# Mutating a minibinder against AseR

The target is the HTH-type transcriptional repressor AseR from Bacillales.

Target sequence: MFSYSNAEQILKAMGEETRLKIISYLTRDSFCVCELVELLQMSQPSISQHLKRLREVDIVLEERRGKWSFYSLNKKHEFYTLILHLVSMLPAKEENIQSLVVEGKRVLCE

Starting binder: HASGPLGEILQSIYDTAMGIAVRLFLIAQSIHLRILELKEKGGDKKEIEELEKLLKIVIKRTFSTHNFAKEIKKMI

Predicted starting complex, target first:
């Protein structure tokens, strides 16, 4: 029964356009910072700060893959399924994600 | 930047609006969980459809209320 304080922090973290777009992309795959920079056309410091805020409320997880960190949605989050439903009403363009692929490879975080 | 009596009024509006937004978000979660329960049990499709319509309304009000709170906060 500790959901009210968490709900406020989660709403504050999600109630920003850029962070909603990040979450929307992360429903489709995990991405590194460089890929999110390309998808969102924003500076790396800005993307990193948004990712930090999403990690602080456990919406986003970070995983090392070789020399790179990849970010994904926390499927164990209390509000995970609601977050999926909410974000499904926003556009996440599969064509933008495919632009990260060159000859079958995601090349920005190799 | 507001101070004195105007600042106190703006702070009160912000606190109220933020509280409403958080409560609406929690209501949205409850509706969403009920929908999932009904889908798992093979519940009435018309009931699920009505709850999905309500959930959409509550989610929209949640974020519009939160946006209002953010606008008020800029005045503080």
């Amino acid at each position: 029964m500790f959901s009210y304080s968490n709900a406020e922090q989660i709403l504050k973290a999600m109630g920003e356009e850029t962070r909603l777009k990040i979450i929307s992309y992360l429903t489709r795959d995990s991405f590194c910072v460089c890929e999110l920079v390309e998808l969102l056309q924003m500076s790396q410091p800005s993307i990193s700060q948004h990712l930090k805020r999403l990690r602080e409320v456990d919406i986003v997880l970070e995983e090392r893959r070789g020399k790179w960190s990849f970010y994904s949605l926390n499927k164990k989050h209390e509000f995970y399924t609601l977050i999926l439903h909410l974000v499904s009403m926003l556009p996440a363009k599969e064509e933008n994600i495919q632009s990260l692929v060159v000859e079958g490879k995601r090349v920005l975080c190799e | 930047h507001a101070s004195g009596p105007l600042g106190e009024i703006l702070q009160s509006i912000y606190d109220t609006a933020m509280g409403i937004a958080v409560r609406l978000f929690l209501i949205a979660q409850s509706i969403h969980l009920r929908i999932l329960e009904l889908k798992e049990k093979g519940g009435d499709k018309k009931e699920i459809e009505e709850l999905e319509k309500l959930l959409k309304i509550v989610i929209k009000r949640t974020f519009s209320t939160h946006n209002f709170a953010k606008e008020i906060k800029k005045m503080i």

All structures and outcomes here are computed predictions, and none has been confirmed by experiment.

## Round 1: R23Q and L36R

Q: What do R23Q and L36R, in the binder's first helix, do?

A: They are predicted to diminish binding, so the starting design remains the reference. Binder R23 grazes target Y4, and L36 rests against target T81. The variant cannot be placed reliably, leaving the cause open.

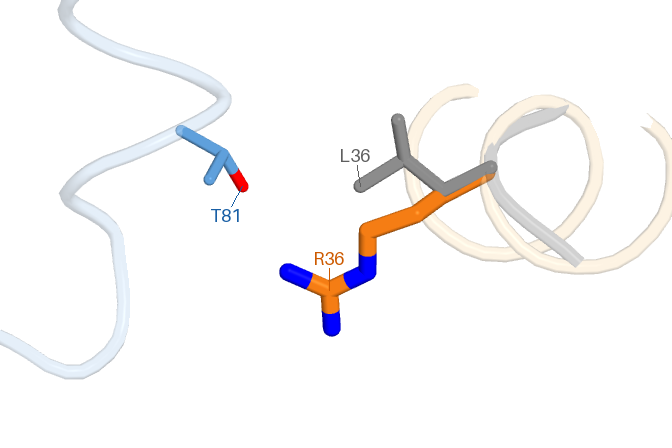
L36R overlaid on the reference pose, with the old side chain gray, the new one orange and target T81 blue. In every panel, a dashed line is a polar contact in that particular model; only those that persist from model to model count as bonds in the text.

## Round 2: V22F

Q: How does V22F, also in helix 1, fare?

A: It underperforms in silico. Valine sits against target Y4, A7 and E8, while the variant has no dependable binding pose. A rigid aromatic ring may be too bulky here.

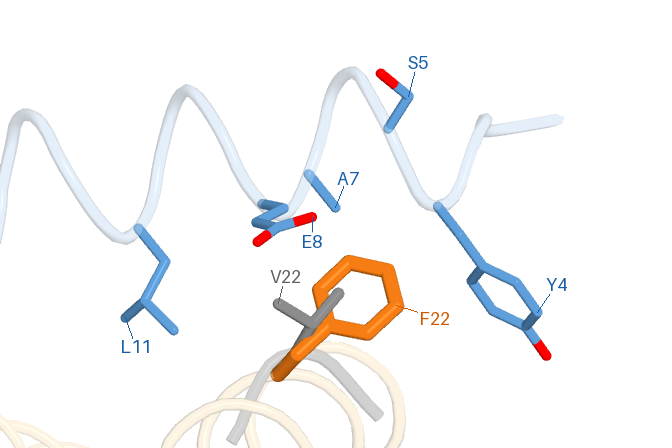
V22F with target Y4, S5, A7, E8 and L11.

## Round 3: F25I and H32T

Q: What follows from F25I and H32T in helix 1?

A: The pair is predicted to boost binding greatly and becomes the reference. Binder position 25 trades target I10 and L82 for L11, keeping F79. Histidine 32 touches target H85 and hydrogen-bonds to T81 and the L82 backbone, whereas threonine simply lies against T81. Target L82 now meets binder A28 instead of Q29. Smaller side chains may let the helix settle better, but the contacts alone do not explain the gain.

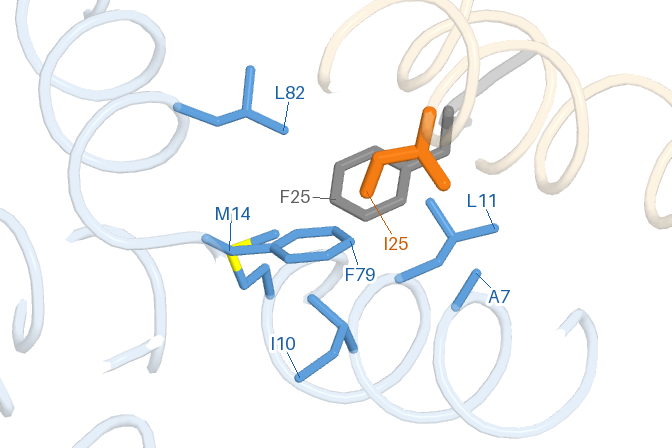
F25I with target A7, I10, L11, M14, F79 and L82.

## Round 4: A21P and Q29M

Q: How does the binder respond to A21P and Q29M in helix 1?

A: It underperforms badly in silico, with no reliable pose. In the reference, A21 brushes target L11, while Q29 touches target F79 and hydrogen-bonds to the E78 backbone. Proline can disrupt a helix and methionine cannot donate a side-chain hydrogen bond, so either could be responsible.

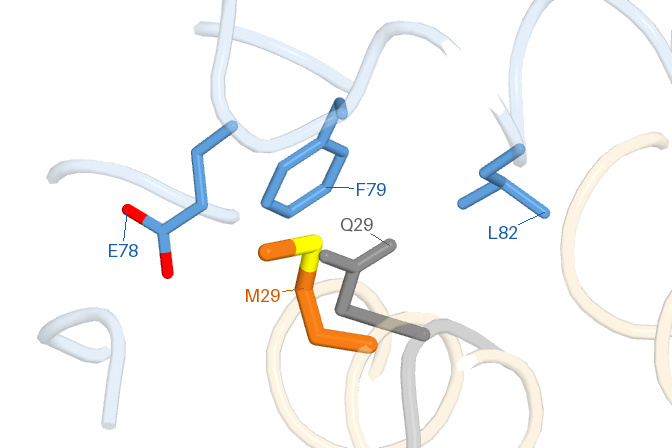
Q29M overlaid on the reference pose, with target E78, F79 and L82.

## Round 5: A21I and L36I

Q: What about two isoleucines in helix 1, A21I and L36I?

A: They are predicted to diminish binding sharply. Binder A21 lies near target L11 and L36 meets target T81, but the variant's placement is uncertain. Isoleucine branches close to the backbone and might crowd either site.

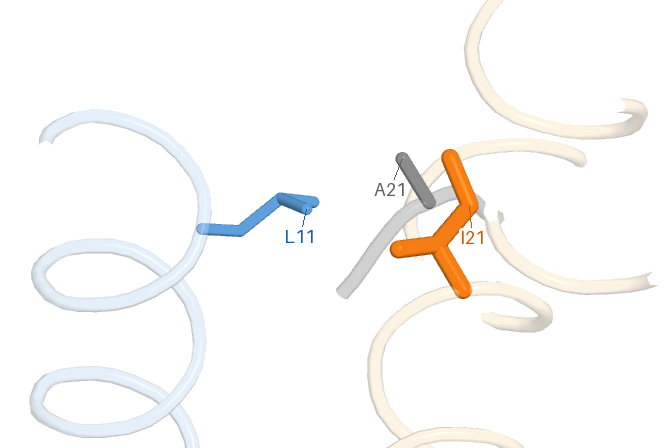
A21I with target L11.

## Round 6: R23K and F63N

Q: What happens with R23K in helix 1 and F63N in helix 2?

A: The variant underperforms by a wide margin in silico and lacks a trustworthy pose. In the reference, R23 has no lasting partner, while F63 covers target L11, M14, G15 and L86. Small, polar asparagine seems ill suited to that greasy patch, though its effect is not isolated.

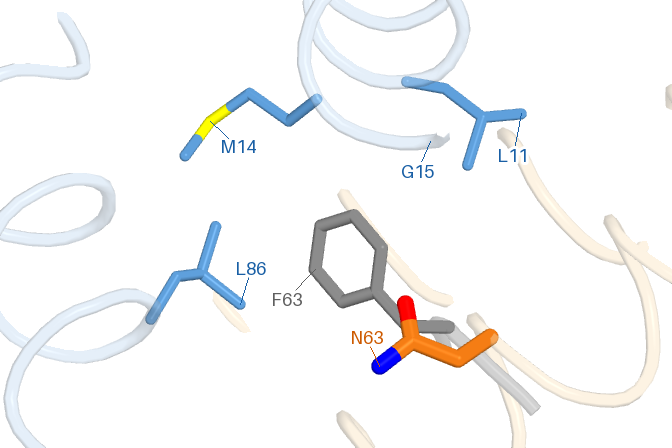
F63N with target L11, M14, G15 and L86.

## Round 7: A21V and Q29I

Q: How do A21V and Q29I compare with the reference?

A: They are predicted to diminish binding severely, and the new contacts cannot be assigned. Valine adds bulk where alanine skims target L11, and isoleucine lacks the amide that bonds to the target's E78 backbone. Either change may matter.

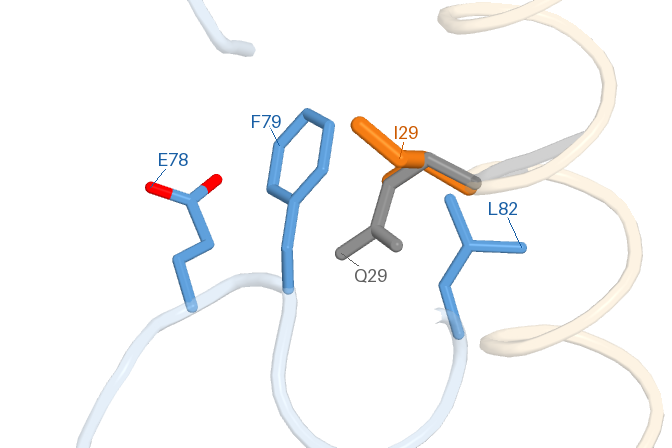
Q29I overlaid on the reference pose, with target E78, F79 and L82.

## Round 8: V22L and L36D

Q: What is the effect of V22L with L36D?

A: In silico, the pair underperforms heavily. Leucine 22 keeps valine's target partners Y4, A7 and E8, but aspartate 36 nearly loses target T81. Binder M18 leaves target K12, and target L82 passes from binder A28 to Q29. Extra bulk at 22 or a charge at 36 could be shifting the helix.

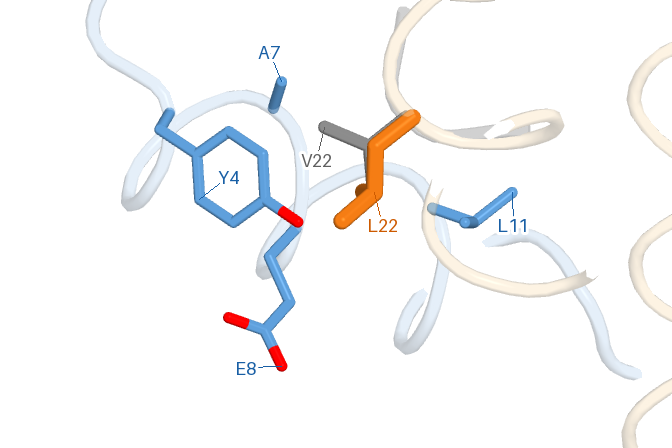
V22L with target Y4, A7, E8 and L11.

## Round 9: T32L

Q: What does T32L do alone?

A: It is predicted to diminish binding steeply. Threonine fits against target T81, whereas leucine leaves the binder without a credible pose. The site appears to prefer a compact or polar side chain.

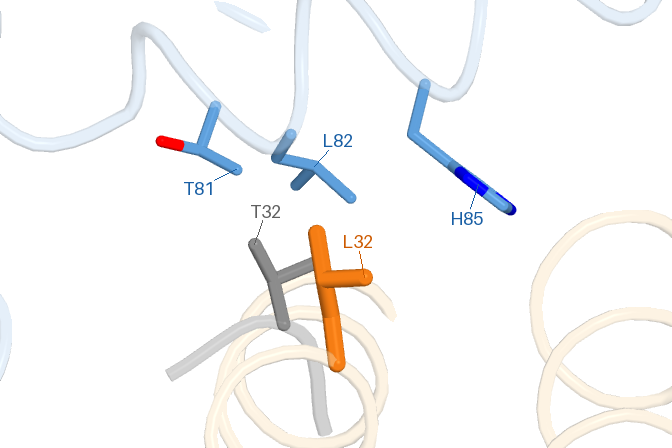
T32L with target T81, L82 and H85.

## Round 10: R23Y and H66W

Q: How do R23Y in helix 1 and H66W in helix 2 fare?

A: Together they underperform in silico. Tyrosine reaches target Y4, where arginine has no steady hold. Tryptophan keeps histidine's target partners L11 and G15, adding K12 and a hydrogen bond to the G15 backbone, and binder F63 gains target M89. However, binder K70 loses its own bond to that backbone, which may offset the additions.

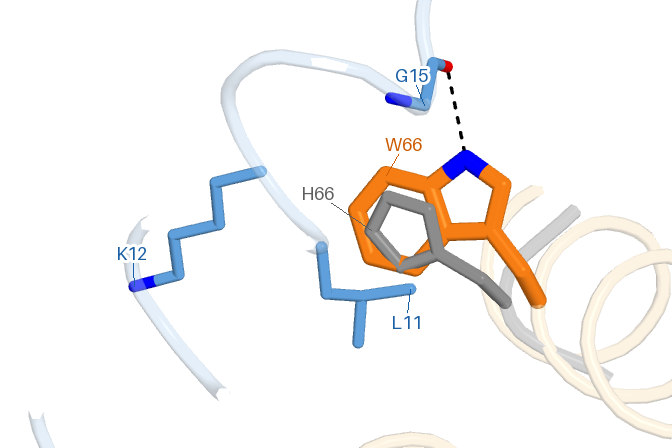
H66W with target L11, K12 and G15.

## Round 11: L26A and T62Q

Q: What comes of L26A in helix 1 with T62Q in helix 2?

A: The mutations are predicted to diminish binding greatly, and no reliable pose emerges. In the reference, L26 contacts target F2 and A7, and T62 just reaches target L11. Alanine may give up useful hydrophobic contact, or the longer glutamine may fit poorly.

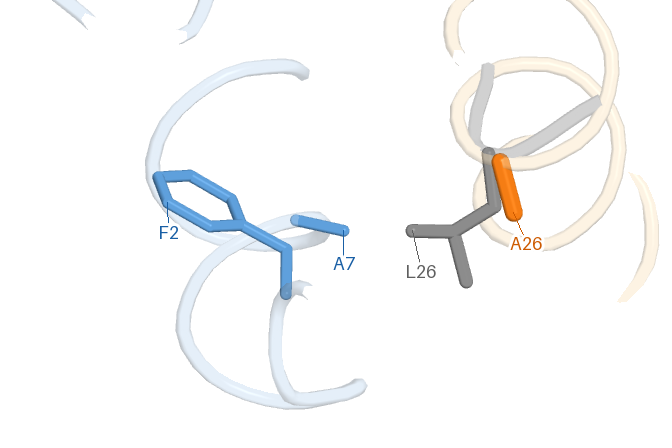
L26A overlaid on the reference pose, with target F2 and A7.

## Round 12: I59L and K60Y

Q: What do the helix 2 neighbors I59L and K60Y do?

A: They outperform the reference in silico and are carried forward. Leucine meets the same target residues as isoleucine: L82, H85, L86 and M89. Tyrosine, like lysine, only grazes target M89, and binder A28 slips off target L82. These contacts do not explain the gain.

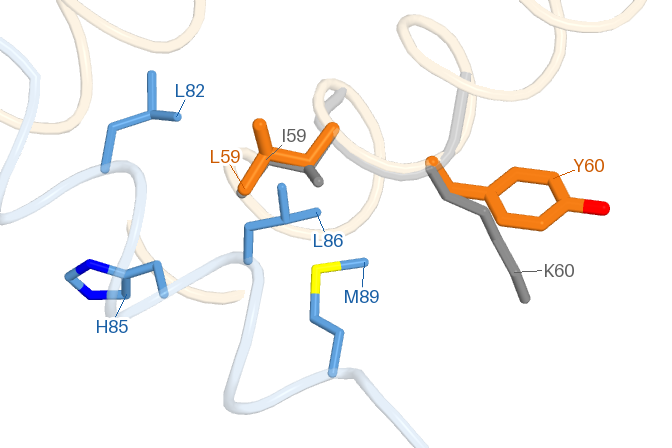
I59L and K60Y with target L82, H85, L86 and M89.

## Round 13: I25F

Q: What happens when I25F restores the starting residue?

A: It is predicted to boost binding and joins the reference. Isoleucine here contacts only target L11, while phenylalanine spans A7, I10, L11, F79 and L82. Binder T62 also settles against target L11. The ring probably fills this hydrophobic hollow better, hinting that round 3 gains despite F25I, although the background differs.

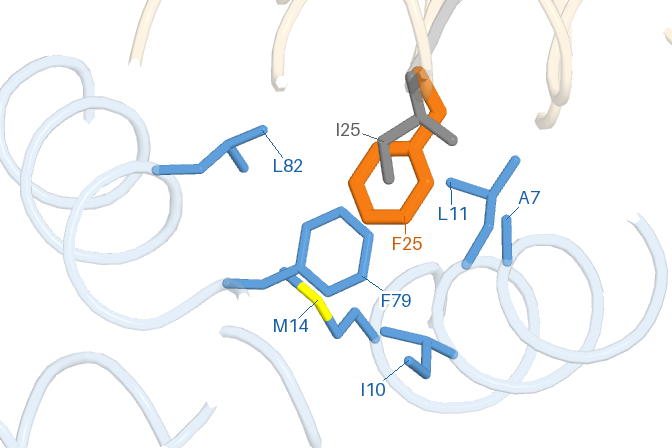
I25F with target A7, I10, L11, M14, F79 and L82.

## Round 14: A21R

Q: How does A21R fare?

A: It underperforms markedly in silico. Where alanine hardly reaches target L11, arginine presses against it and forms a salt bridge with target E8. Binder Q29 and L33 gain target F2 and binder H66 bonds to the target's G15 backbone, but binder V22 loses target A7. Every variant replacing A21 ranks far lower, suggesting that the position needs a small, helix-friendly residue.

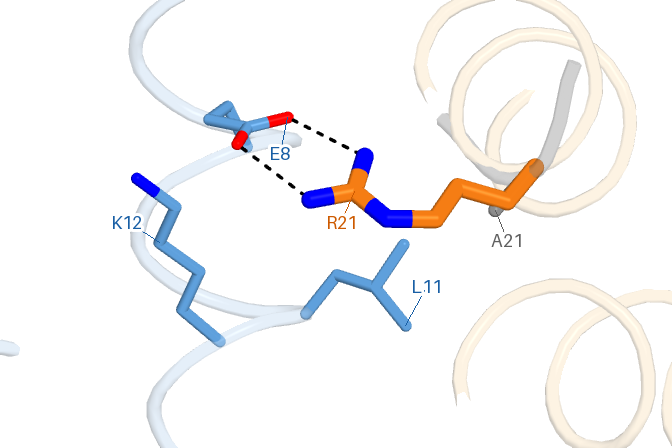
A21R with target E8, L11 and K12.

## Round 15: Q29S

Q: What does shortening a side chain with Q29S do?

A: The mutation is predicted to diminish binding. Serine keeps target F79 but loses the hydrogen bond to the E78 backbone, probably for lack of reach. Binder F25 gains target M14, while binder V22 and L36 lose target A7 and T81, respectively.

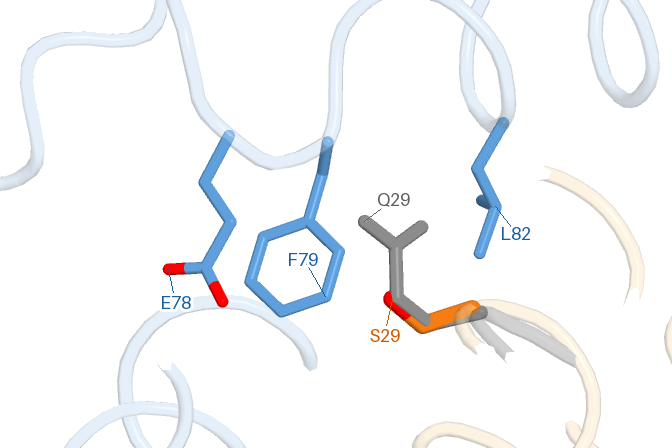
Q29S with target E78, F79 and L82.

## Round 16: V22A and F63M

Q: How do V22A and F63M compare with the reference?

A: In silico, they underperform. Alanine holds target Y4 and E8 but drops A7. Methionine retains target L86 while giving up L11, M14 and G15, and target L82 moves from binder T32 to A28. Thinner hydrophobic coverage at either site is a plausible cause.

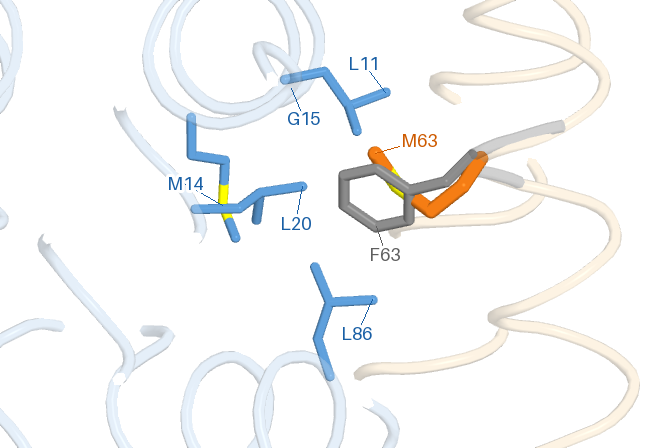
F63M with target L11, M14, G15, L20 and L86.

## Round 17: L59I

Q: What does the reversal L59I do?

A: Predicted binding is about unchanged, and the reference keeps leucine. Both isomers contact target L82, H85, L86 and M89. Binder A28 gains target L82, and binder Q29 and L33 gain target F2, without evident benefit. This tolerance points indirectly to K60Y as the source of the round 12 gain.

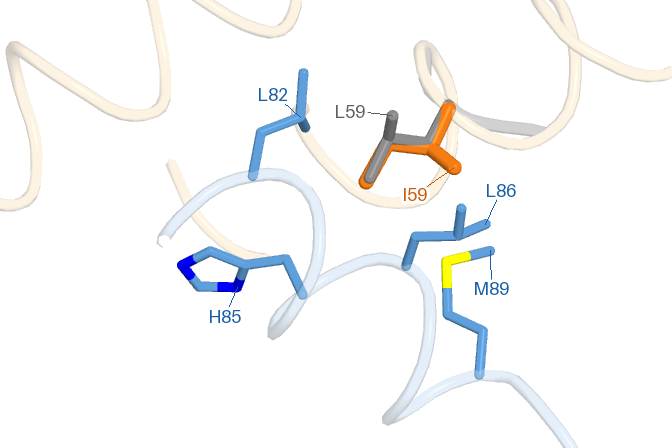
L59I with target L82, H85, L86 and M89.

## Round 18: T32L

Q: How does T32L behave now that the binder carries F25, L59 and Y60?

A: It again underperforms severely in silico. Threonine contacts target T81 and L82, but leucine finds no steady partner. Binder V22 and F25 both lose target A7, and binder Q29 loses its bond to target E78, as though leucine displaces the helix.

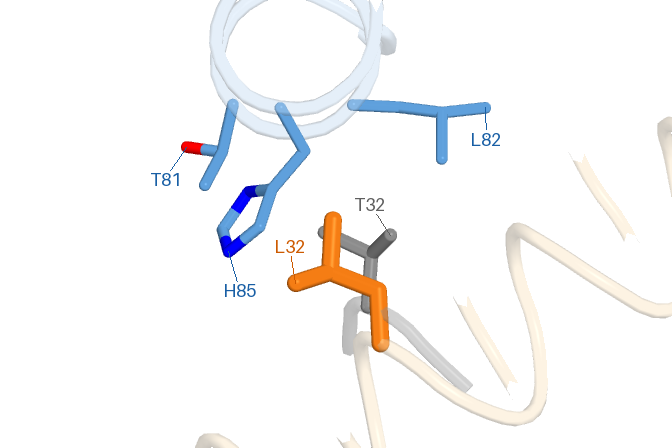
T32L with target T81, L82 and H85.

## Round 19: A28F

Q: What results from A28F in helix 1?

A: It is predicted to diminish binding. Alanine only skims target L82, while phenylalanine engages L82, L86 and M89. Binder Q29 gains target F2 and L82, and binder T32 gains target H85. Yet Q29 loses its bond to target E78, and binder F25 loses target F79 and L82. The new ring seems to compete with F25 for space.

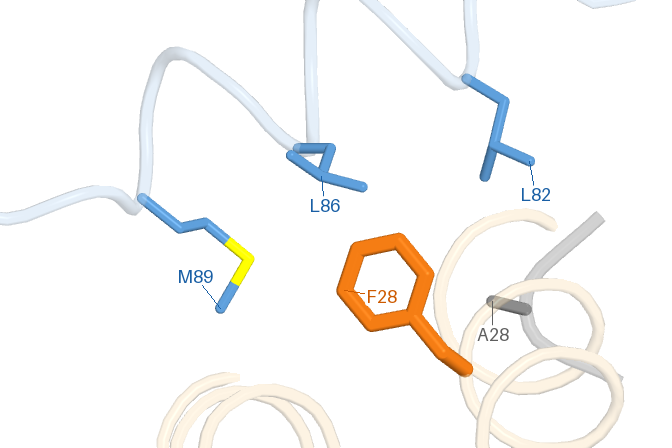
A28F with target L82, L86 and M89.

## The final design: H32T, I59L and K60Y

The best design is the reference from round 13, which far outperforms the starting binder in silico and has a confidently predicted interface.

Final binder: HASGPLGEILQSIYDTAMGIAVRLFLIAQSITLRILELKEKGGDKKEIEELEKLLKIVLYRTFSTHNFAKEIKKMI

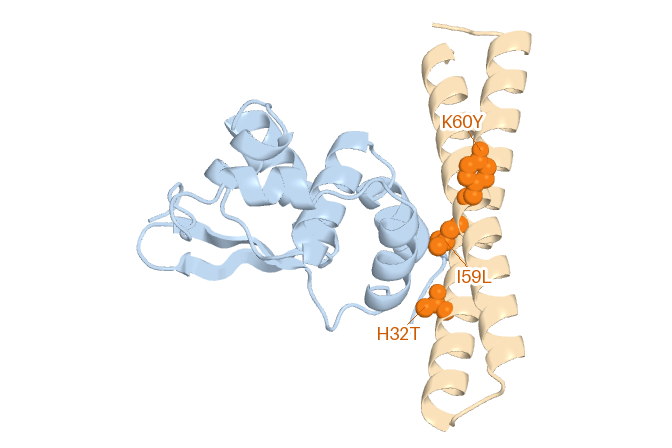
The final complex, with the target pale blue, the binder pale orange and side chains that differ from the start as orange spheres.

## What AseR wants from a binder

The predictions favor a hydrophobic core built on two binder phenylalanines: F25 bridging the target's I10 and L11 to F79 and L82, and F63 covering target L11, M14, G15 and L86. Leucine and isoleucine serve about equally at binder position 59. Tyrosine appears favored at 60, for reasons the contacts do not reveal.

Around that core, they favor alanine at binder positions 21 and 28, valine at 22, compact threonine at 32, and glutamine at 29 to reach the target's E78 backbone. Binder L26, L36, T62 and H66 also seem worth keeping, as does the bond from K70 to target G15, though that evidence, like the evidence for F63, comes from paired mutations.

The predictions disfavor added bulk at binder positions 21, 22, 28 and 32. New contacts, even a salt bridge, can come with weaker predicted binding, so check what each mutation displaces as well as what it adds.